Student: The target is a DUF3892 domain-containing protein from Hyphomicrobiales.

Target sequence: MATYRIDCVHKPNRMSRHEHITDVGGPKPEGGRWRGKVENVVRSIENKQHRFYTQQGDSTAWVAVRKSPSGRKFIQTHADGVWTDNLLALDECST

Starting minibinder: SRYNMNTLEGIKKYAKDLKEWADEESEEHRKKGRSKRALRLLRRLRKLGKKHYKNPEDFREDEDLINMLLDELMEIEEKLEAAAQ

Co-folded model of the target and the binder:
């Protein structure tokens, strides 16, 4: 199962929360960069095809699928048994 | 912008910025004559941003509502963008 680091996100506006992240991206292990729609990331996590994480210094936070009250699936990081805001601290993905 | 949502200070900053952002977006929508529904949602977001949160738990009560309003606004904006194509 391949594991990817997420180092950037895209969201509709500066007030958006985790439920509203539309795209994520990061480095490829072999070089270059990848970018994917959150819908595809959700599918790959649920199908156990990929794992995703964020890295801040020595701190690693793993990405999991969550479900909003409206039923929309989204992603968020967690560490030490709690949900965390690490995705929202990332830079905007380049166009 | 990054907010420390585990602290009252971060929550207050988020609320202040939410109000300011909602004002900016409302002005853009009025100038462009866009959806009355979007303006209604932005008015609600503005009111939530104006609240004086005393502790993080008070914000947690509003957080789901803020997320739902932002989600509904995103849906409207996507439809407007699609119609302009």
């Amino acid at each position: 199962m391949a594991t990817y680091r997420i180092d950037c996100v895209h969201k509709p506006n500066r007030m958006s929360r985790h439920e509203h992240i539309t795209d994520v991206g990061g480095p490829k292990p072999e070089g270059g960069r990848w970018r994917g729609k959150v819908e595809n990331v959700v599918r790959s996590i649920e199908n156990k095809q990929h794992r995703f994480y964020t890295q801040q210094g020595d701190s690693t936070a793993w990405v999991a699928v969550r479900k909003s009250p409206s039923g929309r699936k989204f992603i968020q990081t967690h560490a030490d048994g709690v949900w965390t805001d690490n995705l929202l601290a990332l830079d905007e993905c380049s166009t | 912008s990054r907010y420390n949502m585990n602290t009252l200070e971060g929550i207050k900053k988020y609320a202040k910025d939410l109000k300011e952002w909602a004002d900016e977006e409302s002005e853009e929508h009025r100038k462009k004559g866009r959806s009355k529904r979007a303006l209604r949602l932005l008015r609600r977001l503005r009111k939530l941003g104006k609240k004086h949160y005393k502790n993080p738990e008070d914000f947690r009560e509003d957080e789901d509502l803020i997320n739902m309003l932002l989600d509904e606004l995103m849906e409207i904006e996507e439809k407007l963008e699609a119609a302009a194509q």

All structures and binding outcomes here are computed predictions, not measurements.

What does R44K/E75K do? Binder R44 in helix 2 and E75 in helix 3 have no stable target contacts.

Tutor: The predicted effect is positive, so this becomes the template. Neither lysine engages the target, and binder M74 loses contact with target H20. The contacts don't explain the gain.

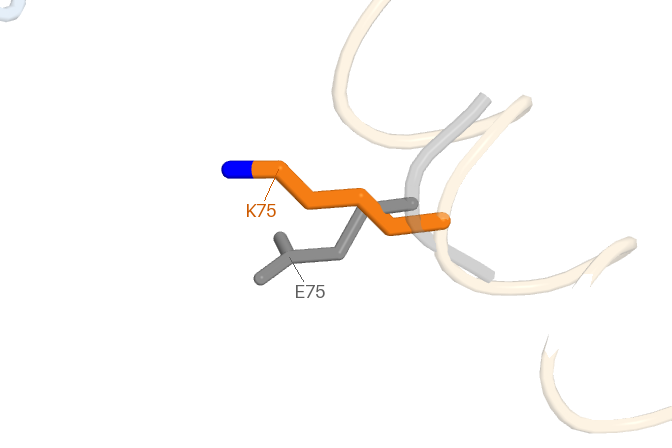
E75K, with no target residue near enough to draw; close-ups show old side chains gray, new ones orange and target residues blue. In every panel, a dashed line is a polar contact in that particular model; the text goes by what most predictions agree on, which may be fewer bonds.

Student: And Y14F/E25Q in helix 1? Y14 rests against target M15 and R17 and hydrogen-bonds to M15's backbone, while E25 makes no lasting contact.

Tutor: Predicted binding is about unchanged, and the template stays. F14 keeps the packing without the hydrogen bond, suggesting that the ring matters more than the hydroxyl. Binder Y3 also picks up target M15.

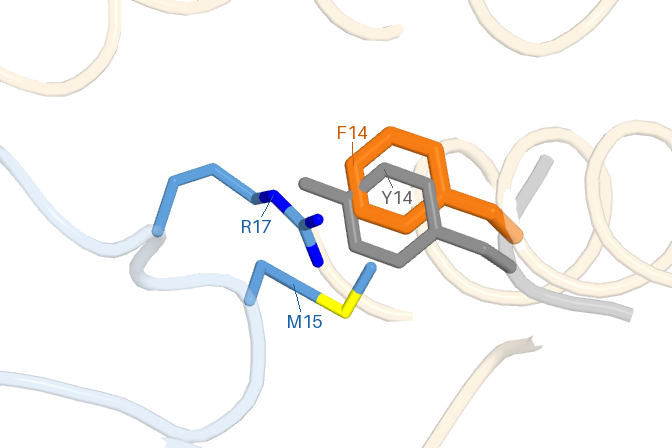
Y14F beside target M15 and R17.

Student: What about the loop edits M5F/D58K? M5 grazes target R17 and D85, and D58 doesn't engage the target.

Tutor: They are expected to help and are carried forward. F5 lies against target D85 and L88, while K58 stays free. Binder R2 gains target L90 and a salt bridge to D91, and binder Y3 forms a backbone hydrogen bond with target L88. Some contacts with target H20 go. The rigid ring may anchor the N-terminal loop, though its effect isn't isolated.

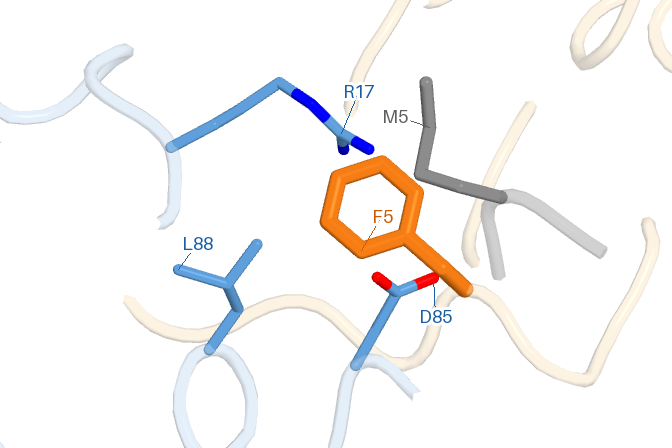
M5F with target R17, D85 and L88.

Student: How does F5L/E24F/D71A fare? F5 sits against target D85 and L88, and E24 salt-bridges target R14. D71, in helix 3, hydrogen-bonds to target H20 and pairs with R72, near the like-charged E19.

Tutor: It underperforms badly in silico, so the template stands. No reliable binding arrangement emerges. Removing both acids and the ring plausibly costs too much, but their shares can't be separated.

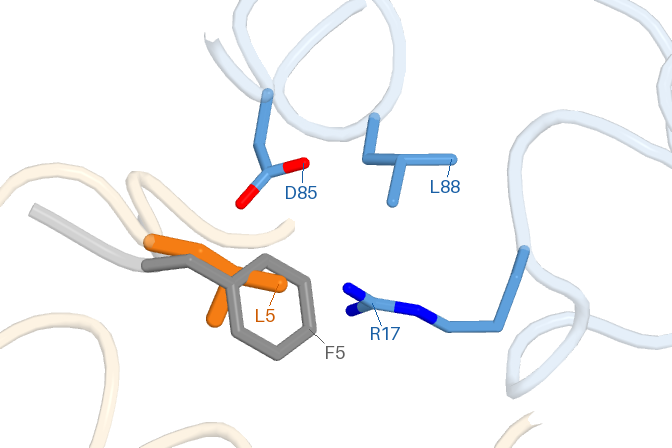
F5L with target R17, D85 and L88.

Student: And R2H/W21D/N67W? R2 contacts target A89, L90 and D91; W21 covers target N13, R14 and M15; N67 hydrogen-bonds to target R17.

Tutor: This is predicted to diminish binding sharply and is dropped. The binder's placement becomes uncertain. Aspartate probably can't replace tryptophan's broad surface, and W67 may crowd a polar spot.

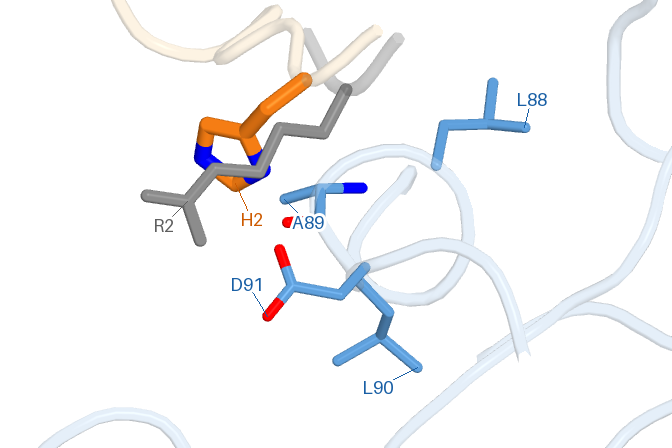
R2H laid onto the earlier pose, near target L88, A89, L90 and D91.

Student: What happens with Y14V/M74N? Y14 holds target M15 and R17, and M74 now meets target P12 and H20.

Tutor: The predicted effect is strongly negative, and we keep the template. With no trustworthy complex to inspect, I can only suspect that valine is too short to replace the ring; M74N could also contribute.

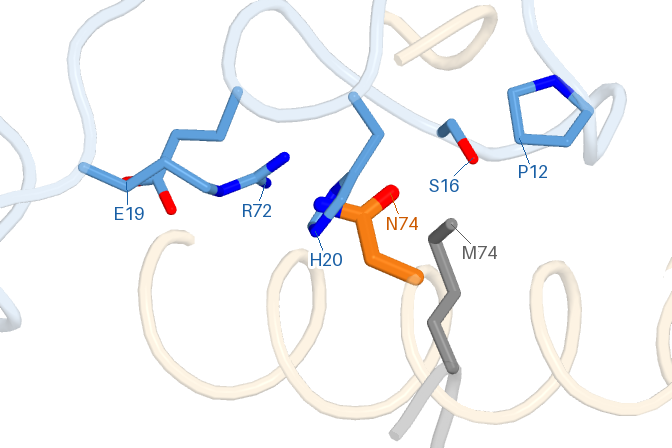
M74N laid onto the earlier pose, near target P12, E19, H20 and R72.

Student: And F5E/D17T? F5 touches target D85 and L88, while binder D17, in helix 1, touches target M15.

Tutor: That is expected to hurt greatly and isn't kept. T17 still meets M15. E5 gains a salt bridge to target R17 but sits beside the negative D85 and loses L88. The Y3 backbone bond and N67's bond to target R17 also vanish. Repulsion and lost packing likely outweigh the new charge pair.

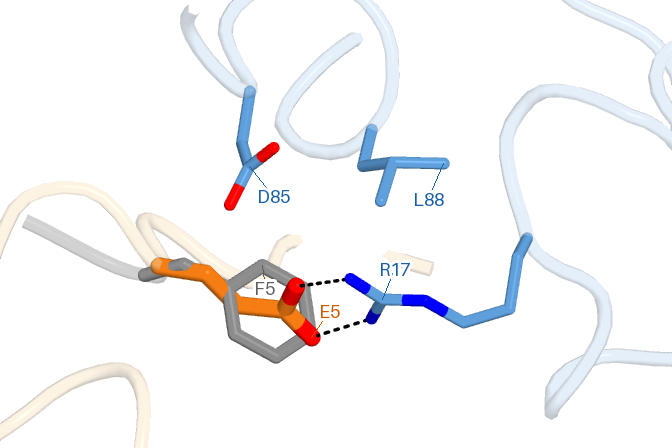
F5E with target R17, D85 and L88.

Student: What about K19V/A83E? Neither binder K19 in helix 1 nor A83 in helix 3 engages the target.

Tutor: It outperforms the template in silico and replaces it. Both new residues also stay off the interface, so the contacts offer no explanation.

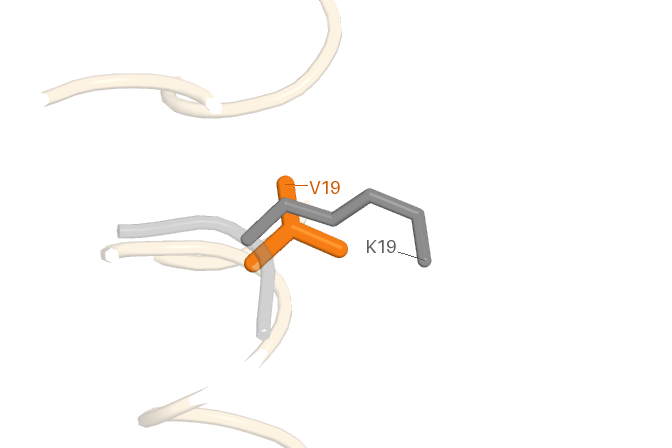
K19V, with no target residue near enough to draw.

Student: And Y3I/D17I/E63Q? Y3's backbone bonds to target L88, D17 touches target M15, and E63 in helix 3 salt-bridges target R17, near the like-charged D85.

Tutor: Predicted binding falls steeply, so the template remains. The complex can't be modelled with confidence. Neutral glutamine gives up the charge pairing with R17, a plausible cost, though either isoleucine could matter too.

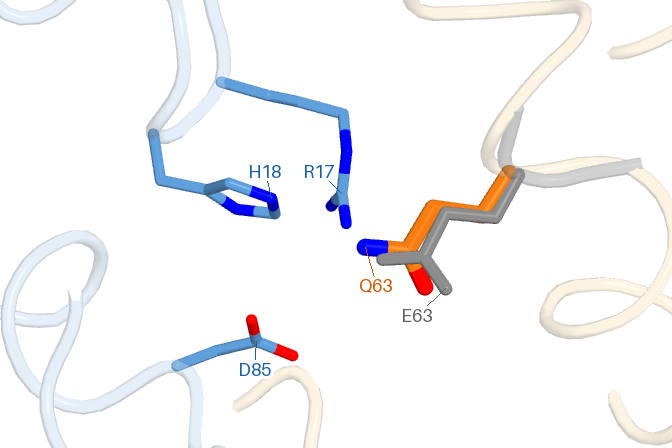
E63Q laid onto the earlier pose, near target R17, H18 and D85.

Student: How about R2V/N4Y/M74N? R2 reaches target A89, L90 and D91, N4 has no regular partner, and M74 meets target P12 and H20.

Tutor: The variant is predicted to boost binding and becomes the template. V2 keeps only A89, Y4 brushes target D85 and A89, and N74 keeps P12. Y3's bond to target L88 goes, but binder F5's backbone now hydrogen-bonds to target D85, and binder N6 to the backbone of target W83. The loop may be better seated. Since M74N is tolerated here, Y14V looks the likelier cause of the earlier loss.

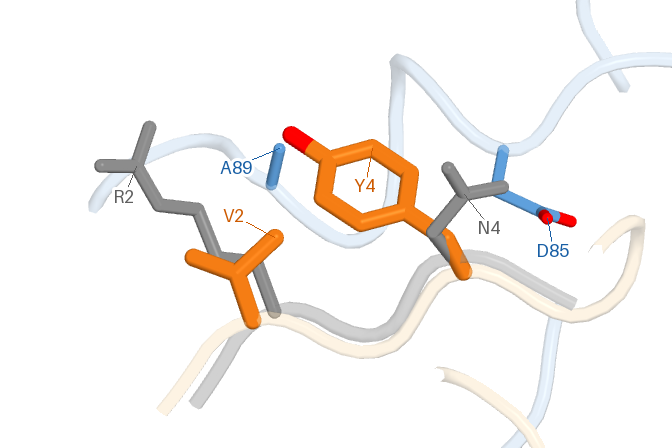
R2V/N4Y near target D85 and A89, with the old binder laid onto the new pose.

Student: And V2R/A22V/N74M? V2 touches target A89, N74 touches target P12, and A22 in helix 1 has no target partner.

Tutor: The predicted effect is neutral, leaving the template in place. R2 regains target D91, M74 regains target H20, and Y3's backbone bond returns, but the F5 and N6 hydrogen bonds disappear. The exchanges may roughly cancel.

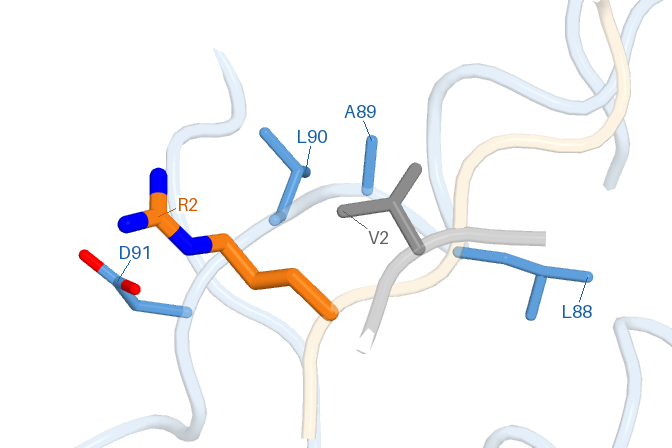
V2R with target L88, A89, L90 and D91.

Student: What does V2N/Y14I/L70F do? V2 touches target A89, Y14 holds target M15 and R17, and L70 in helix 3 lies against target M15 and H20.

Tutor: It underperforms by a wide margin in silico and is set aside. No dependable fit is found. Position 14 again loses its ring, and phenylalanine may be too bulky at 70, but neither explanation is tested alone.

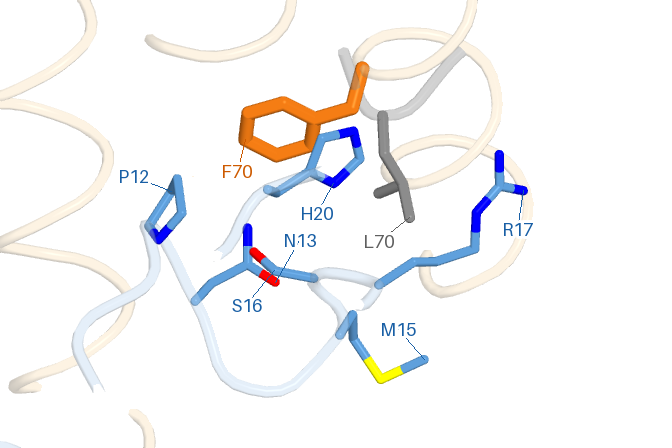
L70F with target P12, M15, R17 and H20.

Student: And V2R/K16R? V2 rests on target A89, while K16 in helix 1 makes no persistent contact.

Tutor: Expected binding stays level, as does the choice of template. R2 keeps A89 and salt-bridges target D91, and R16 stays free. That bridge seems to add little, perhaps because water competes for both charges.

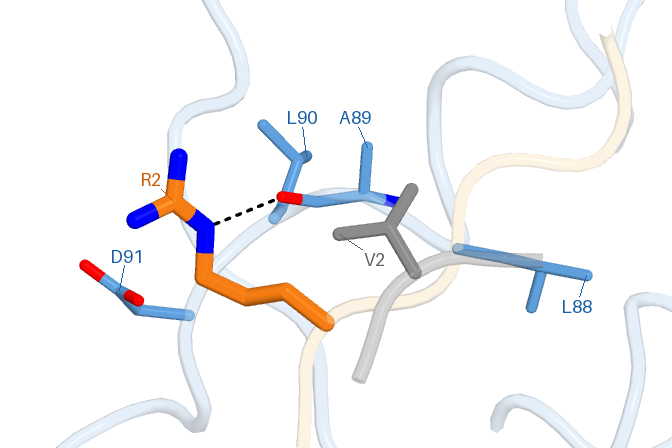
V2R beside target L88, A89, L90 and D91.

Student: What about F5Y/Y14H/E20H? F5 now touches target R17, D85 and L88, Y14 holds target M15 and R17, and binder E20 in helix 1 skims target R14.

Tutor: The predicted effect is heavily negative, so these edits are discarded. Y5 keeps D85 and L88, and the binder's new H20 still skims R14. However, Y5, H14 and binder F59 all lose target R17, and H14 lacks the hydrogen bond to M15. Uncovering R17 may be the cost, with histidine too small and polar to stand in for tyrosine.

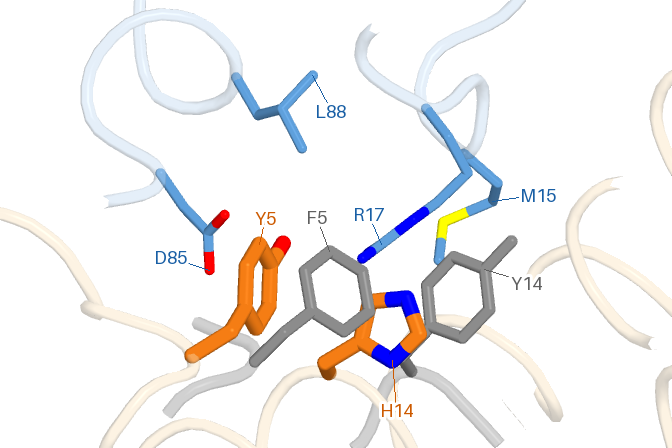
F5Y/Y14H with target M15, R17, D85 and L88.

Student: And N74M/K79E in helix 3? N74 touches target P12, and K79 is off the interface.

Tutor: This is expected to hurt, and the template holds. M74 adds target H20 and Y3's backbone bond returns, while the F5 and N6 hydrogen bonds go. The same trade appeared in a neutral variant, so K79E or the absence of V2R/A22V may account for the difference.

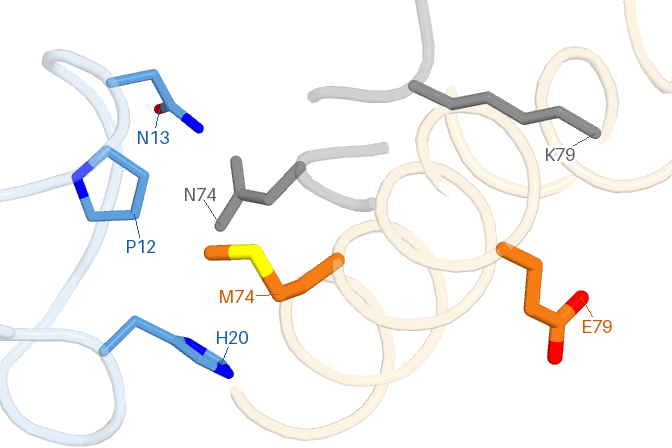
N74M/K79E, with target P12, N13 and H20.

Student: How does Y14A/N74D fare? Y14 holds target M15 and R17, and N74 touches target P12.

Tutor: It is predicted to diminish binding severely and is not adopted. No convincing complex forms. Alanine removes the ring, consistent with the other losses at 14, although D74's new charge may contribute.

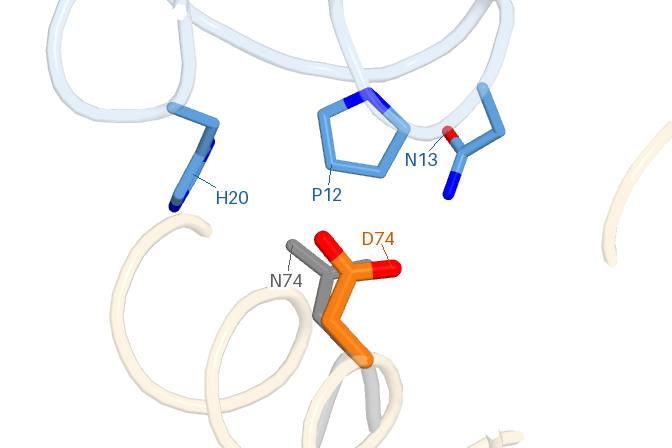
N74D laid onto the earlier pose, near target P12, N13 and H20.

Student: Which design comes out best, then?

Tutor: The template carrying R2V/N4Y/M5F/K19V/R44K/D58K/M74N/E75K/A83E. It far outperforms the start in silico, with a confidently predicted interface.

Final sequence: SVYYFNTLEGIKKYAKDLVEWADEESEEHRKKGRSKRALRLLRKLRKLGKKHYKNPEKFREDEDLINMLLDELNKIEEKLEAEAQ

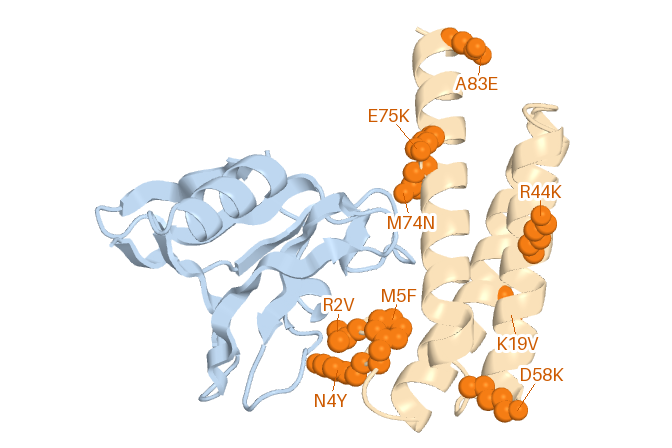
The final complex, with the target pale blue, the binder pale orange and side chains that differ from the start as orange spheres.

Student: What does this target want from a binder?

Tutor: The predictions favor enclosing the target's N13–R17 loop. Binder Y14, D17, L18, W21 and L70 surround M15, with tyrosine or phenylalanine suiting position 14 and a broad ring at 21. They favor phenylalanine at 5, against target R17, D85 and L88, in a loop that hydrogen-bonds to target W83 and D85.

The best design also keeps acids at binder 24, 63 and 71, facing target R14, R17 and R72, and a compact polar N67 bonding to target R17, E19 and H20. Support for these, and for W21, comes from contacts and combined edits only. Position 2 accepts valine or arginine, and 74 asparagine or methionine, depending on the other edits.

The predictions argue against small, branched or histidine replacements at 14, an acid at 5 beside target D85, and giving up aromatic packing for an extra salt bridge.